# Tuning an antibody against an ATP-cone domain-containing protein

The target is an ATP-cone domain-containing protein, with this sequence: MNKLLRLRNMKRQQNDRRDFHERREFPKREKKLDMRRSEEFGYMLGKAVESLPDSVRGAIRGSIYSLASKKGIKEAKEFIGKKYQEGVIDYDTQKKLINLIYDYSKYR

The starting antibody Fv, with its heavy and light chains each numbered sequentially: VH: QVQLVQSGAEVKKPGASVKVSCKASGYTFTDSSISWVRQAPGQGLEWMGWIIISDGITSYNQKLQGRVTMTTDTSTSTAYMELRSLRSDDTAVYYCARQNYEMGLAFDYWGQGTLVTVSS VL: DIVMTQSPDSLAVSLGERATINCKSSQSLYRKSENKDALTWYQQKPGQPPKLLIYWASNRASGVPDRFSGSGSGTDFTLTISSLQAEDVAVYYCQSRQVLTYTFGQGTKLEIK

Predicted structure:
Amino acid sequence: MNKLLRLRNMKRQQNDRRDFHERREFPKREKKLDMRRSEEFGYMLGKAVESLPDSVRGAIRGSIYSLASKKGIKEAKEFIGKKYQEGVIDYDTQKKLINLIYDYSKYR
Amino acid sequence: QVQLVQSGAEVKKPGASVKVSCKASGYTFTDSSISWVRQAPGQGLEWMGWIIISDGITSYNQKLQGRVTMTTDTSTSTAYMELRSLRSDDTAVYYCARQNYEMGLAFDYWGQGTLVTVSS
Amino acid sequence: DIVMTQSPDSLAVSLGERATINCKSSQSLYRKSENKDALTWYQQKPGQPPKLLIYWASNRASGVPDRFSGSGSGTDFTLTISSLQAEDVAVYYCQSRQVLTYTFGQGTKLEIK
Repeated sequence: MNKLLRLRNMKRQQNDRRDFHERREFPKREKKLDMRRSEEFGYMLGKAVESLPDSVRGAIRGSIYSLASKKGIKEAKEFIGKKYQEGVIDYDTQKKLINLIYDYSKYR
Repeated sequence: QVQLVQSGAEVKKPGASVKVSCKASGYTFTDSSISWVRQAPGQGLEWMGWIIISDGITSYNQKLQGRVTMTTDTSTSTAYMELRSLRSDDTAVYYCARQNYEMGLAFDYWGQGTLVTVSS
Repeated sequence: DIVMTQSPDSLAVSLGERATINCKSSQSLYRKSENKDALTWYQQKPGQPPKLLIYWASNRASGVPDRFSGSGSGTDFTLTISSLQAEDVAVYYCQSRQVLTYTFGQGTKLEIK
């Protein structure tokens, strides 16, 4: 009886201390590209940027895919906004790309 | 105290290439884009292209028919413009200009210009 | 391709008088996200590089005198010098910004009458 209460209390204390400094948690879920749909996304992304010159098209396509799949939709959206501000894409292309990355997203 | 200093005048023969440098100072070079603009004697301004310094993405005036290449060296804060297969109508003053993102990408600082003369 | 047309090609104005330079684009320069027109004015004095005067159609750049003002929207724009000074003798250029590209007007030469 006393031994079980001590173990329960020690376990509670360890968890509380670990929460402040060394808690191992599951990876934080982020909104990212839905990898079950990545081939369809890649095709639609290619269509959305196909009118851009070769010098910019590959860089834009590759960066959006990489950011959406590896970092998150927020980072992909920020990249798209930056490319609009830099004059690389127009307003309608920006809107299309933002809609696209959200349409193919999921929490994972 | 932003300054763009360009390389000196050049005399070239038709068919040659020219590479003009533009050294930037007084600001963070990688936070900007650079445009190149040329002006033939007694003529107006012609935009040639731009380069985004941070990632090297370029856009060129299609009228130059792929004869232009823009590059940078971030270790020396220098932008370069190379024009190949020169013709006599490429005789002009060549300017670099900084694009200011806060001013709608307006060209807020210009180099002093580089005269390139193409003659046989 | 966008076409930028300035008028007149040249003008002569007496000191202290108003000078008006027009710029017309073949396409609207309105940008939805900024709710502004991507039209820029530059001044080029003899033997000098161009200098920024006006950005976003109506915003004066730092150090530009109050006598310079920009107006207009869409496709029709105006640069006005309210009281011409001797140092205002220059060629004035409008410039449009489109995706990936820029286009200058042909320029307007301003002289003292």

Every structure and outcome here comes from a predictive model, and none of it reflects a binding measurement.

## Light K32T

What happens when light K32, in CDR-L1, becomes a threonine? The modelled interface is about as good as before, so the starting design remains the reference, the design each new candidate has to beat.

The lysine lies against the target's Y91, whereas the shorter threonine has no consistent partner. Since that loss goes almost unnoticed, the lysine's contact with the ring probably contributes little.

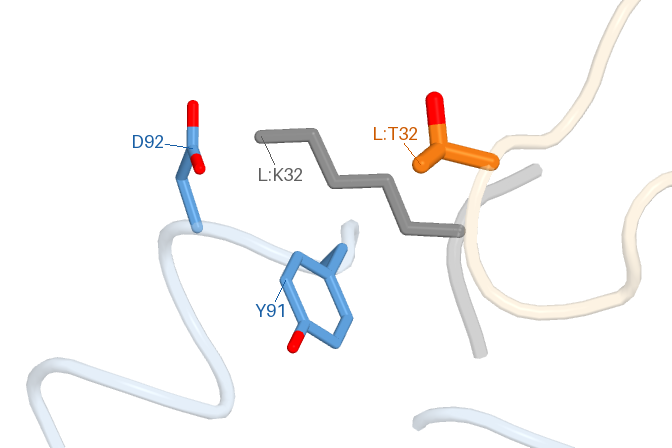
Light K32T near the target's Y91 and D92, with the old side chain in gray, the new one in orange and target residues in blue. In every panel, a dashed line is a polar contact in that particular model; the description keeps to bonds found in a majority of the models.

## Heavy I57R

How does an arginine fare in place of heavy I57? This candidate is predicted to bind far worse, and the reference stays.

The isoleucine, in CDR-H2, rests against the target's V56, A59 and K83. With arginine the model cannot place the antibody reliably, so there are no new contacts to interpret. A plausible explanation is that the swap brings a long, positively charged side chain to a largely nonpolar patch with a lysine already beside it.

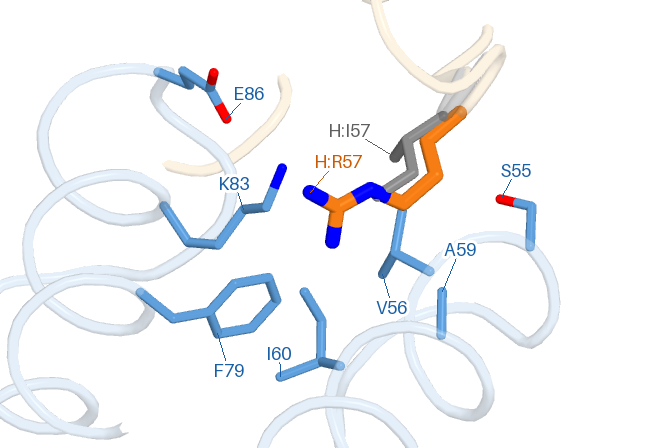
Heavy I57R laid onto the reference's pose, with the target's V56, A59, I60 and K83 among the residues drawn.

## Heavy L105A

What does trimming heavy L105 to alanine do? The modelled interface improves, and this candidate becomes the reference.

In CDR-H3, the leucine leans on the target's E86, a contact the alanine does not maintain. Meanwhile, heavy Y101 settles against the target's Q85, and light R97 forms a hydrogen bond to the Q85 backbone. A greasy side chain is an indifferent partner for glutamate, and removing its bulk may let the neighboring residues approach this end of the target's helix.

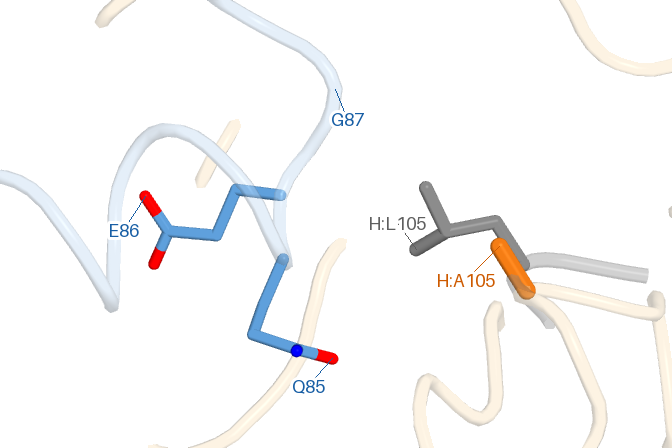
Heavy L105A beside the target's Q85, E86 and G87.

## Light R31Q + V99A

What comes of changing light R31 to glutamine and light V99 to alanine together? Predicted binding is much worse, and neither swap is kept.

In the reference, light R31 lies along the target's Y84 and hydrogen bonds to it, while light V99, in CDR-L3, sits against the target's I89 and D90. The candidate has no trustworthy pose. Glutamine gives up arginine's charge and some of its reach, and alanine offers less nonpolar surface than valine. Either loss could matter, and the pair cannot tell us which does.

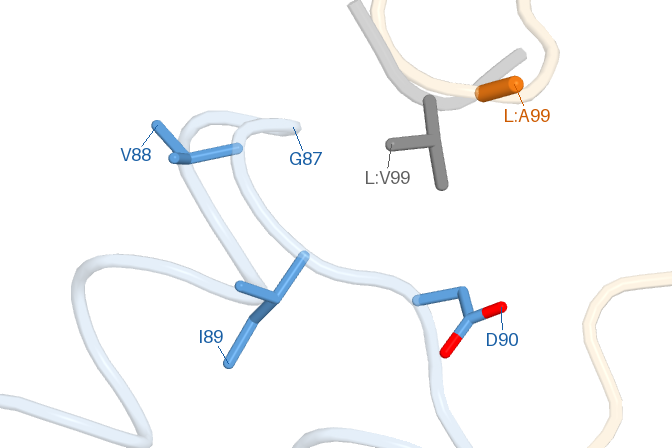
Light V99A laid onto the reference's pose, next to the target's G87, V88, I89 and D90.

## Light S33G

What if light S33 loses its side chain altogether? The glycine candidate is predicted to bind better and takes over as the reference, with heavy L105A still in place.

The serine touches the target's Y84 and Y91. Glycine trades these contacts for a hydrogen bond from its own backbone to Y84. Nearby, light R31 gains a hydrogen bond to the Y84 backbone, and light K32 forms a salt bridge with the target's D92. Glycine can adopt backbone angles that are awkward for other residues, which may allow CDR-L1 to fit more closely around Y84.

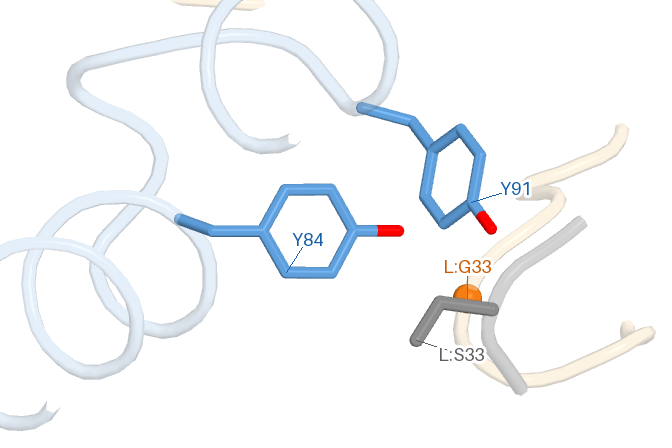
Light S33G with the target's Y84 and Y91.

## Light K32T, with G33 next door

How does threonine do at light 32 now that the lysine has a salt bridge? The modelled interface shows no real change, so the reference keeps its lysine.

This time the threonine holds on to the contact with the target's Y91, but it cannot replace the charge pairing with D92. The salt bridge therefore seems to be worth little. That would be typical of an exposed ion pair, whose partners can interact almost as comfortably with water.

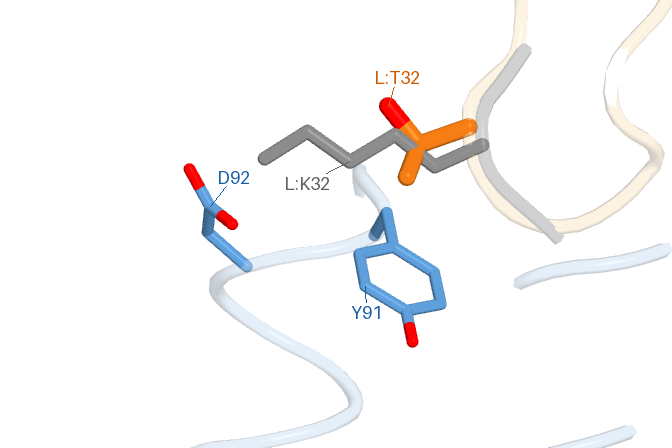
Light K32T in the glycine-containing loop, with the target's Y91 and D92.

## Light R31P

What is the effect of a proline at light 31? The modelled interface deteriorates, and the arginine stays.

Light R31 both covers part of the target's Y84 and hydrogen bonds to its backbone, but proline only grazes that residue. Light G33 also loses its hydrogen bond to Y84, although the backbone of light K32 picks one up. Proline has no hydrogen bond donor and restricts the backbone, so the cost probably combines the missing arginine with a reshaped loop.

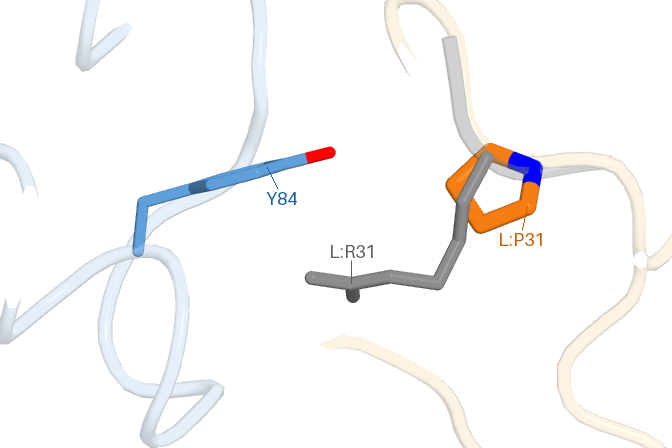
Light R31P beside the target's Y84.

## Light E34M + L100T

How does the antibody respond to methionine at light 34 and threonine at light 100? It is predicted to bind far worse, leaving the reference as it is.

Light E34 normally sits against the target's Y84 and hydrogen bonds to it. Light L100, in CDR-L3, nestles among the target's P53, V56 and V88, with a hydrogen bond between its backbone and that of G87. The model finds no convincing arrangement for the candidate. Methionine is a poor substitute for a carboxylate in hydrogen bonding, and threonine is smaller and more polar than leucine, but the blame cannot be divided between them.

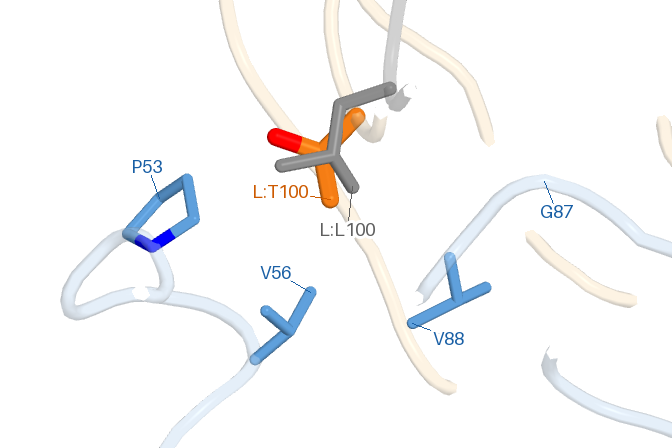
Light L100T with the target's P53, V56, G87 and V88.

## Heavy E102D

Does it matter if heavy E102 is shortened to aspartate? Predicted binding is essentially unchanged, and the swap is not carried forward.

The glutamate, in CDR-H3, has no lasting contact with the target, and the aspartate merely brushes the target's Q85. Keeping the same charge at the fringe of the interface apparently leaves the important interactions alone.

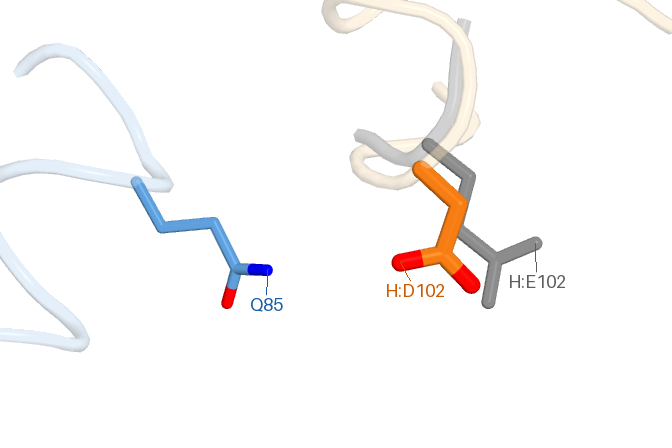
Heavy E102D near the target's Q85.

## Heavy T58Q + light E34W

What follows from pairing glutamine at heavy 58 with tryptophan at light 34? The modelled interface deteriorates sharply, and the reference holds.

Heavy 58 skims the target's S55 and V56 whether it is threonine or glutamine. The visible disruption centers on the target's Y84: tryptophan loses the hydrogen bond made by light E34 and hardly reaches the tyrosine, while light R31 loses its grip there too. Light R97 shifts its hydrogen bond from the backbone of the target's Q85 to that of E86 and comes against G87, and heavy I57 gains contact with the target's K83.

These new contacts do not make up for the losses. The bulky tryptophan is the likelier cause, though neither swap is tested alone.

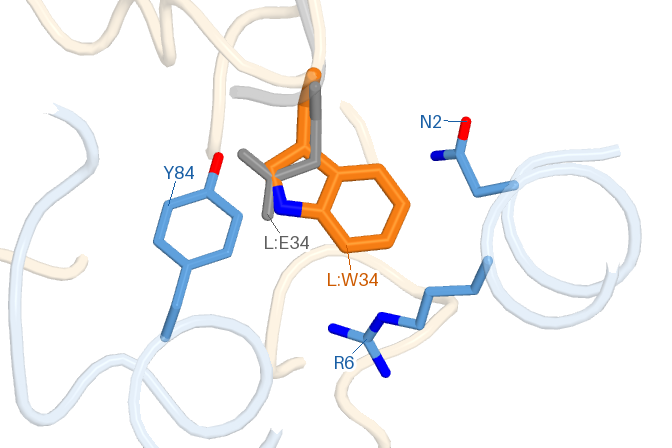
Light E34W, with the reference antibody laid onto the new pose and the target's N2, R6 and Y84 drawn.

## Heavy I57F

How does heavy 57 take to a phenylalanine? The candidate is predicted to bind about as well as the reference, which keeps its isoleucine.

The ring preserves the contacts with the target's V56 and A59 and extends to I60 and V88. Those additions bring no clear benefit. Taken with the arginine result, this suggests that the position tolerates extra bulk when it is nonpolar, and that isoleucine already covers enough of the patch.

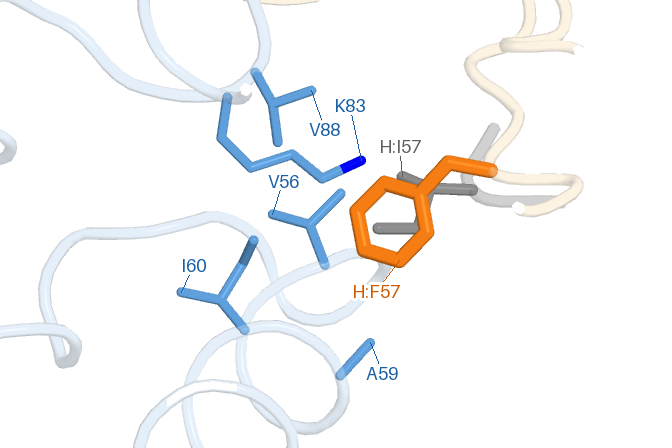
Heavy I57F among the target's V56, A59, I60, K83 and V88.

## Heavy Q99I + light K32T

What happens when isoleucine at heavy 99 accompanies threonine at light 32? Predicted binding improves, and both swaps enter the new reference.

As before, light T32 keeps the contact with the target's Y91 and gives up the salt bridge to D92. Heavy 99, at the base of CDR-H3, has no regular contact with the target as either glutamine or isoleucine, so the contacts do not explain the gain.

Light K32T alone made no difference to this same reference, which points to heavy Q99I or to the combination. Isoleucine might help support the CDR-H3 loop from within, but that is conjecture.

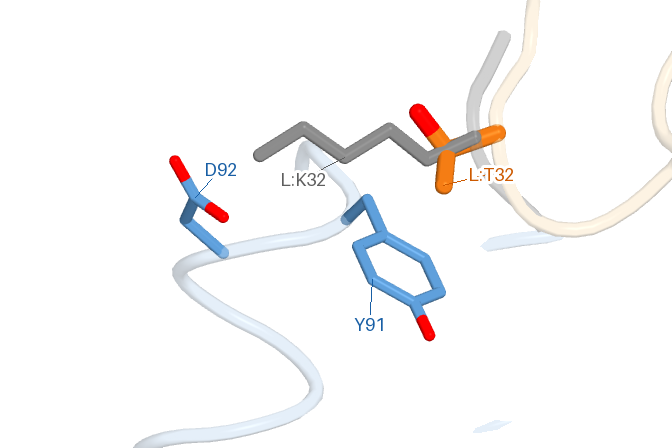
Light K32T, in the candidate that also carries heavy Q99I, beside the target's Y91 and D92.

## Light L100G

What does glycine do in place of light L100? The modelled interface suffers badly, so the leucine remains.

The backbone hydrogen bond to the target's G87 survives, but the side chain contacts with P53 and V88 disappear. That hydrogen bond is apparently not enough without a hydrophobic group to fill the space beside it, and glycine may loosen the loop as well. The earlier candidate containing light L100T fits this reading, although it also carried another swap.

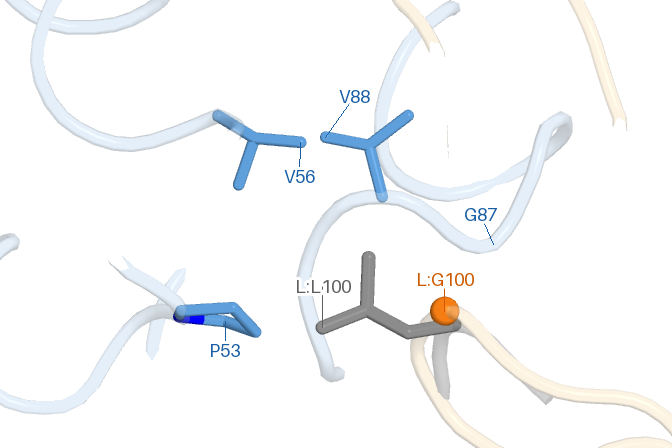
Light L100G with the target's P53, V56, G87 and V88.

## Heavy Y101E

And what of glutamate in place of heavy Y101? This candidate is predicted to bind worse, and the tyrosine is retained.

Both side chains lie against the target's Q85 and E86, so the difference is probably in the quality of the contact. Tyrosine offers a broad, neutral ring, whereas glutamate offers less surface and brings a negative charge close to that of E86.

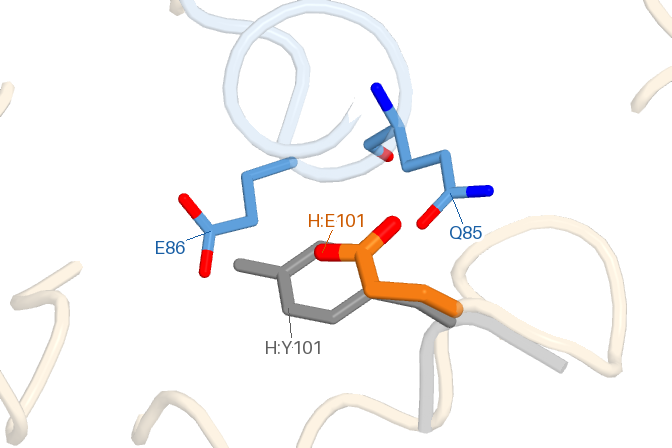
Heavy Y101E against the target's Q85 and E86.

## What this target wants from a binder

The best design overall combines heavy Q99I + L105A with light K32T + S33G. It is predicted to bind far better than the starting antibody, and the model is confident about its interface.

Its sequences are: VH: QVQLVQSGAEVKKPGASVKVSCKASGYTFTDSSISWVRQAPGQGLEWMGWIIISDGITSYNQKLQGRVTMTTDTSTSTAYMELRSLRSDDTAVYYCARINYEMGAAFDYWGQGTLVTVSS VL: DIVMTQSPDSLAVSLGERATINCKSSQSLYRTGENKDALTWYQQKPGQPPKLLIYWASNRASGVPDRFSGSGSGTDFTLTISSLQAEDVAVYYCQSRQVLTYTFGQGTKLEIK

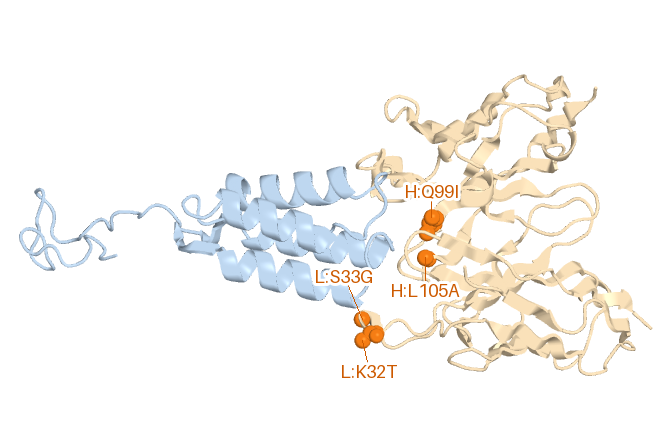
The whole final complex, with the target in pale blue, the antibody in pale orange and the side chains that differ from the start as orange spheres.

The predictions favor a binder that wraps around the target's helix end and adjoining loop, from K82 to Y91. The target's Y84 is best served by the arrangement in CDR-L1: a long hydrogen bond donor at light R31, a flexible backbone at light G33 and, on less direct evidence, an acceptor at light E34.

On the nonpolar surface formed by the target's P53, V56, A59 and V88, the predictions favor hydrophobic side chains: leucine at light 100, and isoleucine or phenylalanine at heavy 57. Light V99 adds contact with the target's I89 and D90, though its separate value is unknown.

Around the target's Q85 and E86, they favor a neutral aromatic ring at heavy 101 and a small residue at heavy 105, which seems to leave room for light R97 to reach the Q85 backbone. The final model also has heavy S54 hydrogen bonding to the target's K82, heavy D55 pairing with K83 despite the nearby charge of E86, and heavy I52 resting on E86, but none of these heavy chain positions is varied.

The swaps to avoid, by these predictions, are arginine at heavy 57, glutamate at heavy 101, proline at light 31, glycine at light 100 and probably a bulky residue at light 34. Light 32 and heavy 102 tolerate the alternatives tried, and neither the salt bridge to the target's D92 nor a wider footprint at heavy 57 is enough to improve the modelled interface.